# Fitting a nanobody to a STAS domain

A helical surface that mixes charged, polar and greasy side chains poses a chemical problem: a binder must cover the nonpolar patches while replacing the hydrogen bonds that water gives the rest. Here that surface belongs to a STAS domain-containing protein from an unclassified Streptomyces.

Target sequence: MVSDGDHVVLRLAGEITSRNAKKVGERLREALDARPGVLEVDLGRVTYLSNDGGAAFFRALRAPRPHGALVTVTHASARARTTLTQLGLARLIDIRTDSDRDEL

Starting nanobody: QVQLVESGGGLVQPGGSLRLSCAASGSIASIWVMGWYRQAPGEQRESVASMLPDGTTYYADSVKGRFTISRDNAKNTVALQMNSLKPEDTAVYYCHAFRLTEDSFNEYWGQGTQVTVSS

This is the structural model for those sequences.
């Protein structure tokens, strides 16, 4: 994404399960290694997130983030947000719904 | 390996209460999340409540205010106090644990205990 803005977007798609959790974790680590101020993980095309898939986020996010990168999850389905929350990941990431950000 | 042993299910009238209990044994030092799922006949298994070691909790919207999860980290037990029970709470309730080690994520399930809410 844009390096000067320090906002990197990683877009994931399909099902995230034990089959691909390691690869998803590697993608998350690569994005964090780019040292963003904000890493946005867009789940808008993710159709299913298993507990094992959610754990990929946890593994990637436990490692030290020397620059204090903020990790935001966007466009997650209600079911995906539930999975992330019940695994305790809301302590490590900012889970958002886009429709509620700009209230009047 | 982690073994989960549940107890406390049964038959209860609407408006009644039950307390489920679950104890974890085995390689328990790395247990991160403990909690409860439930599955009614013909339905998908759904998360009911969970708790982190620091006491942070999650509750499904359908049980908030009625169910209370508690956890004893020293004994690695988790309990679910279920009050104001309704027929729609009828399900098999499963204890769930998520163990997190350096490079291993393991999910464990109890055998399930039946909760039936019926007049």

Every structure and binding outcome below comes from computation, and none is measured. Numbering runs sequentially along each chain, and residues are the nanobody's unless marked as the target's. Each step is compared with the baseline, the best design so far. The starting nanobody has no reliable modelled pose.

## Step 1: E102Y and F105H

Would dropping E102Y with F105H mean missing a better predicted binder?

Prediction: No, binding declines. These CDR3 mutations replace an acid with an aromatic ring and a phenyl with a polar ring. Neither design docks convincingly, so contacts cannot explain the loss.

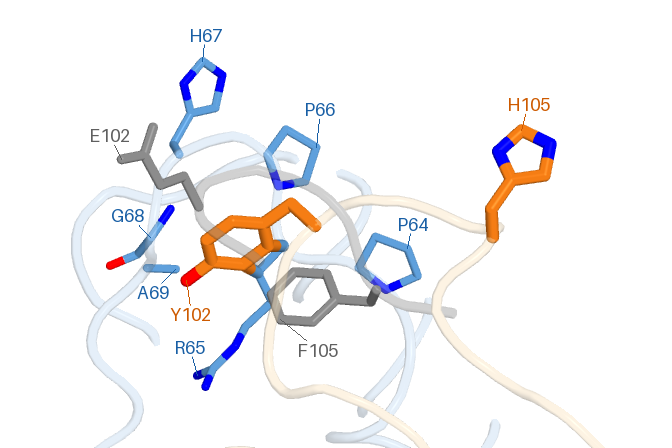
E102Y and F105H with target residues P64 to A69, showing old side chains in gray, new ones in orange and the target in blue. These views use one predicted model apiece and draw its polar contacts as dashes; the discussion ignores those that don't recur across predictions.

## Step 2: R99E, S104R and F105H

Where does the R99E, S104R, F105H variant land relative to the baseline?

Prediction: Above it, and all three CDR3 mutations carry forward. A defined pose appears, with H105 hydrogen bonding to target D52 and R59 and resting against target A55. R104 only grazes target R59, and E99 has no steady contact. Histidine can donate and accept hydrogen bonds, which may suit this acid and base pair, but its contribution is not isolated.

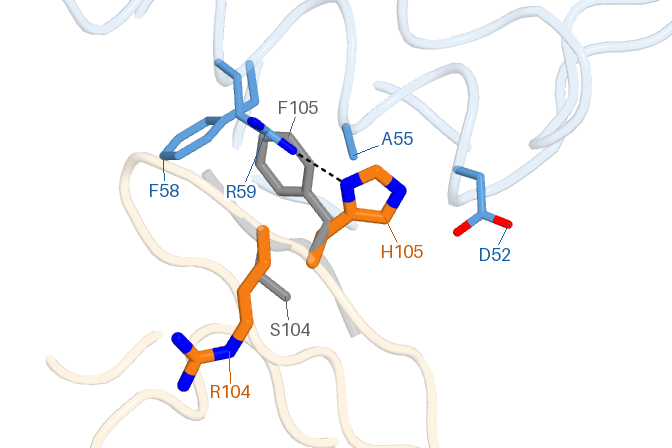
F105H and S104R with target D52, A55, F58 and R59.

## Step 3: Y58S

Does Y58S compromise predicted binding?

Prediction: Yes, it does. In CDR2, Y58 lies against target T82, T85 and Q86. Serine is probably too small to cover this stretch of helix, and the pose becomes uncertain.

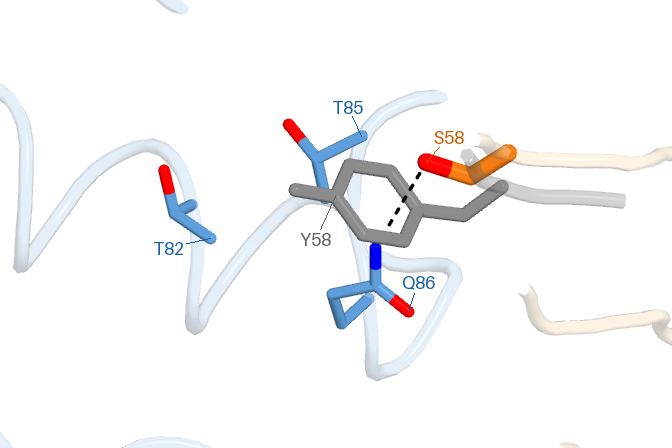
Y58S with target T82, T85 and Q86.

## Step 4: F98L and E107Q

Can you tell me if F98L with E107Q compromises modelled binding?

Prediction: It strengthens binding, and both mutations join the baseline. In CDR3, F98 contacts target N51, A55 and L87, whereas L98 meets target F58. E107 hydrogen bonds to target N51 but sits near the like charge of target D52, to which neutral Q107 bonds instead. Relief of repulsion plausibly helps, though either mutation could be responsible.

Elsewhere, the W36 backbone replaces Y37 in bonding to target Q86, and H105 loses target D52.

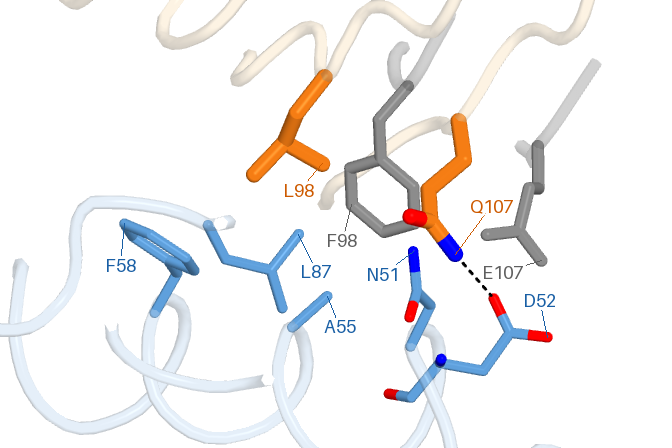
F98L and E107Q with target N51, D52, A55, F58 and L87.

## Step 5: H96K

Would dropping H96K mean missing a better predicted binder?

Prediction: No, binding declines sharply. At the base of CDR3, H96 only brushes target N51 and L87, yet lysine leaves no reliable pose. A long, charged side chain may be hard to accommodate here.

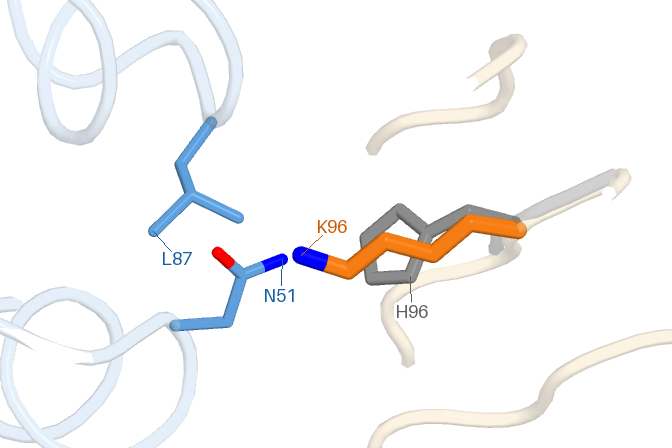
H96K with target N51 and L87.

## Step 6: H96R and E102D

Where does H96R with E102D land against the baseline?

Prediction: Far below it. H96 lightly touches target N51 and L87, and E102 skims target R62; the variant has no dependable placement. A second positive residue at 96 echoes the lysine result, although shortening the acid at 102 may contribute.

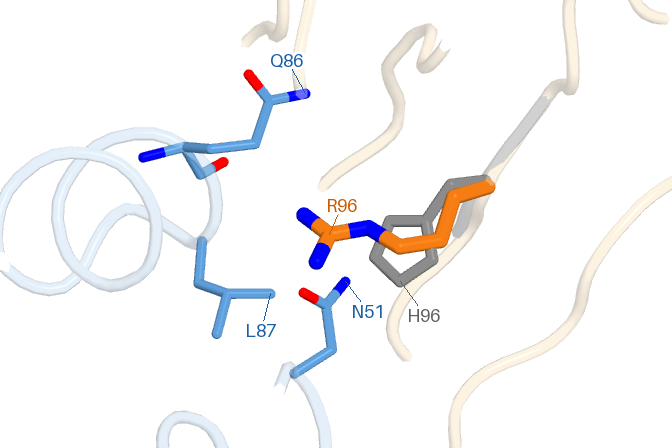
H96R with target N51, Q86 and L87.

## Step 7: W32G, G35V and T101R

Do W32G, G35V and T101R compromise predicted binding?

Prediction: Yes, severely, leaving the pose unresolved. In CDR1, W32 lies against target F58 and R91 and bonds to the backbone of target L87, while G35 grazes target Q86. In CDR3, the T101 backbone bonds to target R62. Losing the large indole is a likely cost, but added bulk at 35 or 101 could also matter.

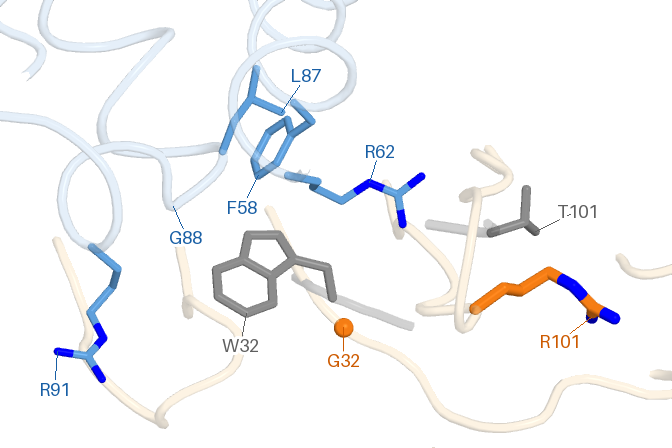
W32G and T101R with target F58, R62, L87 and R91.

## Step 8: L100F and Q107W

Can you tell me if L100F with Q107W compromises modelled binding?

Prediction: Yes, greatly, and no clear pose remains. In CDR3, L100 nestles against target F58 and R62, and Q107 bonds to target D52. The larger rings may crowd the interface, and tryptophan also removes an amide suited to that acid.

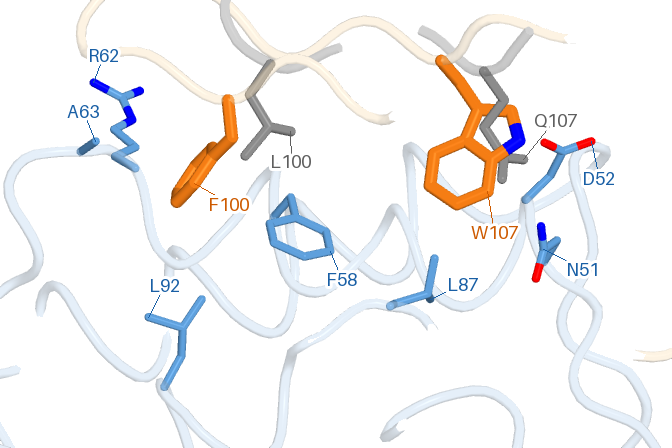
L100F and Q107W with target N51, D52, F58 and R62.

## Step 9: I28T, T56S and L98V

Would dropping the I28T, T56S, L98V variant mean missing a better predicted binder?

Prediction: No, binding falls steeply and docking becomes unreliable. I28 in CDR1 has no lasting contact, T56 in CDR2 skims target R91, and L98 meets target F58. Shorter valine may not reach that ring, but the three effects cannot be separated here.

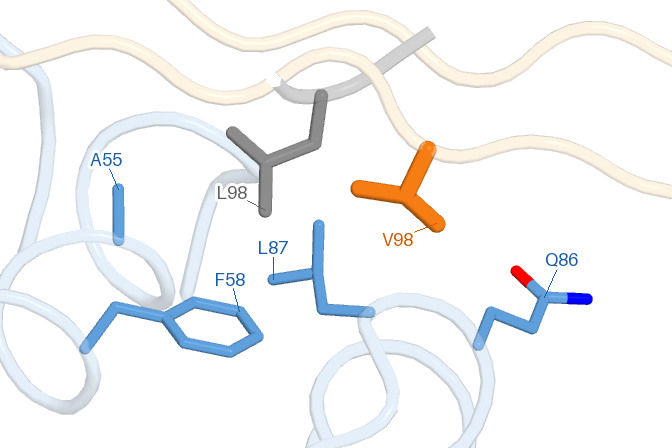
L98V with target A55, F58, Q86 and L87.

## Step 10: L98K and R104S

Where does L98K with R104S land relative to the baseline?

Prediction: Far below it, without a trustworthy pose. R104 has no steady partner in the baseline, so suspicion falls on lysine, which brings a charge to the nonpolar contact between L98 and target F58.

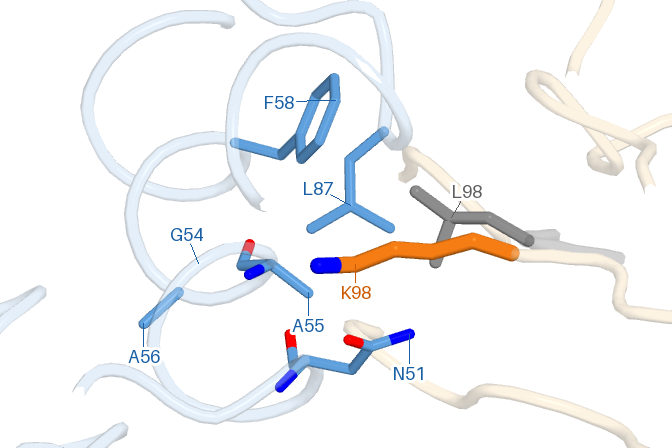
L98K with target A55, F58 and L87.

## Step 11: L52A, L98E and L100K

Do L52A, L98E and L100K compromise predicted binding?

Prediction: Yes, heavily. L52 in CDR2 covers target G88 and R91, L98 meets target F58, and L100 touches target F58 and R62. Shrinking one leucine and replacing two with charges probably strips away hydrophobic packing, and no convincing pose survives.

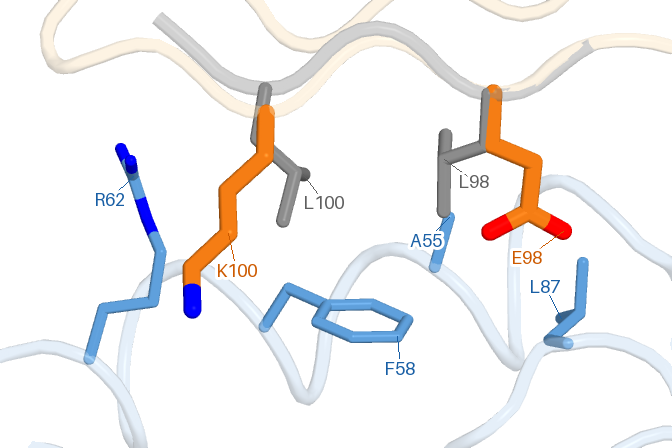
L98E and L100K with target A55, F58, R62 and L87.

## Step 12: I28T, S30G and Q107E

Can you tell me if I28T, S30G and Q107E compromise modelled binding?

Prediction: Yes, binding weakens. CDR1 positions 28 and 30 make no steady contact before or after. Residue 107 trades its bond to target D52 for one to target N51, placing two acids close together again, a plausible penalty. The W36 and A49 backbones also lose their bonds to target Q86, while Y37 gains one.

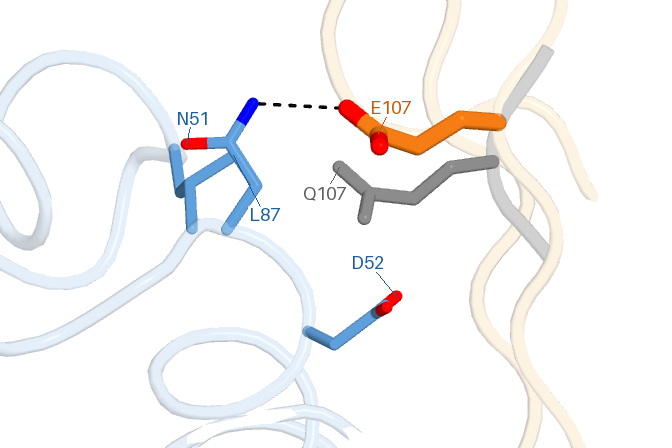
Q107E with target N51, D52 and L87.

## Step 13: I28T

Would dropping I28T mean missing a better predicted binder?

Prediction: Yes, it binds better and becomes the baseline. Neither side chain steadily touches the target, so the effect seems indirect. L98 shifts from target F58 to target A55, L100 gains target R59, and H105 regains its bond to target D52. The losses in steps 9 and 12 therefore probably stem from the accompanying mutations.

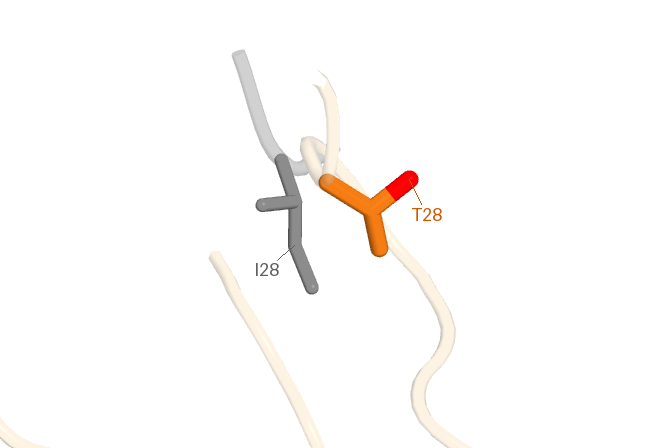
I28T, with no target residue close enough to draw.

## Step 14: L100R

Where does L100R land against the baseline?

Prediction: Far below it, with the pose in doubt. L100 rests on target F58 and R59. Arginine likely spoils this nonpolar fit and brings positive charge up against a target arginine.

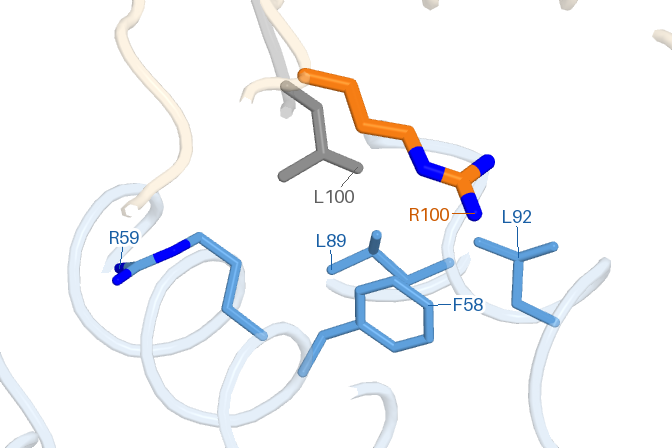
L100R with target F58, R59, L89 and L92.

## Step 15: T56D

Does T56D compromise predicted binding?

Prediction: Yes, severely. Aspartate, like threonine, only grazes target R91 and forms no salt bridge. Meanwhile W36, A49 and S50 lose contacts with target Q86, although Y37 gains a hydrogen bond there. The local contacts do not explain so large a loss.

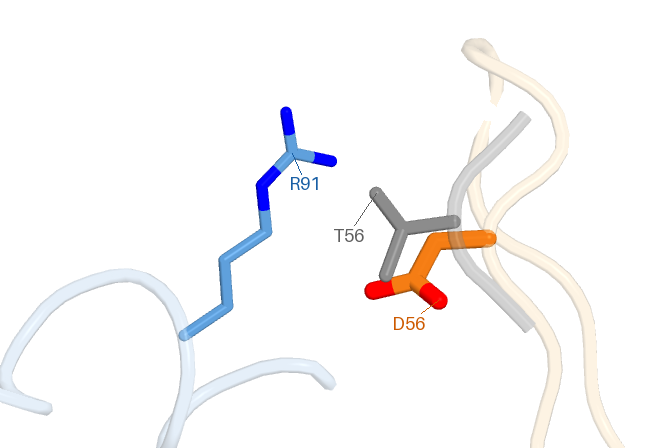
T56D with target R91.

## Step 16: E102Y

Can you tell me if E102Y compromises modelled binding?

Prediction: Yes, binding declines. E102 brushes target R59 and P64, while tyrosine keeps only the first. Losing an acid near that arginine may cost some attraction, and contacts around target Q86 rearrange as in step 15.

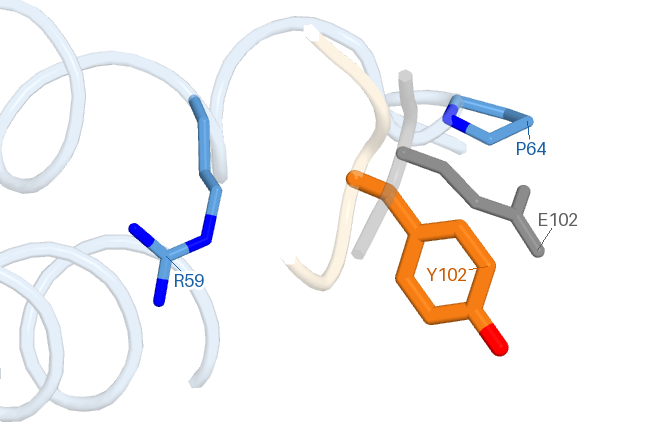
E102Y with target R59 and P64.

## Step 17: Y59G

Would dropping Y59G mean missing a better predicted binder?

Prediction: Yes, it binds far better and becomes the baseline. This CDR2 position has no steady target contact in either form. Elsewhere, W32 gains packing against target R62 and G88, and L100 exchanges target F58 for target A55. Glycine may let the nanobody settle differently, but no direct contact explains the gain.

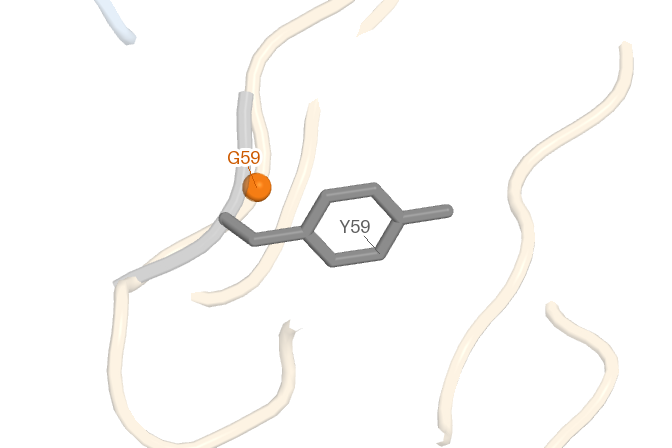
Y59G, with no target residue close enough to draw.

## Step 18: S50G and D103P

Where does S50G with D103P land relative to the baseline?

Prediction: Far below it, with no secure pose. S50 in CDR2 touches target Q86 and bonds to its backbone, while the D103 backbone in CDR3 bonds to target R59. Glycine removes the hydroxyl and proline constrains the loop, so either could disrupt these bonds.

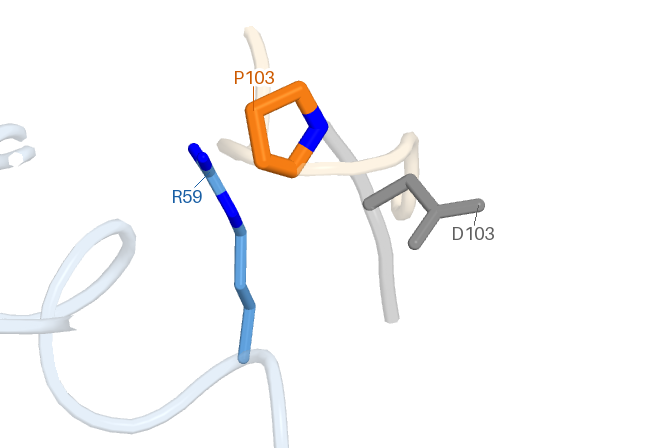
D103P with target R59.

## What this target wants

The best design comes from step 17 and carries I28T, Y59G, F98L, R99E, S104R, F105H and E107Q. Its predicted binding is far better than the start's, with a confidently modelled interface.

Final sequence: QVQLVESGGGLVQPGGSLRLSCAASGSTASIWVMGWYRQAPGEQRESVASMLPDGTTYGADSVKGRFTISRDNAKNTVALQMNSLKPEDTAVYYCHALELTEDRHNQYWGQGTQVTVSS

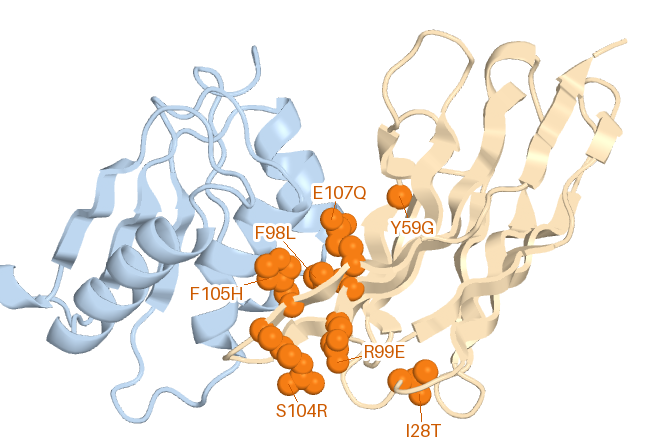
The final complex, with the target in pale blue, the nanobody in pale orange and side chains that differ from the start as orange spheres.

The predictions favor leucines at 98 and 100, covering target A55, L87, R59 and R62. They also favor large aromatics at 32 and 58: W32 spans target R62, G88, R91 and L92, and Y58 covers target T85 and Q86. V33 and L52 extend this nonpolar packing.

Polar partners complete the modelled interface. H105 bonds to target D52 and R59, neutral Q107 bonds to target N51 and D52, and D54 forms a salt bridge with target R91. S50 and the backbones of W36 and A49 hold target Q86. Away from direct contact, threonine at 28 and glycine at 59 each help as single mutations.

The predictions disfavor positive charge at 96 or 100, aspartate at 56, serine at 58 and tyrosine at 102. Combined mutations also argue, less firmly, against charge at 98, an acid or bulky ring at 107, and removing the ring at 32.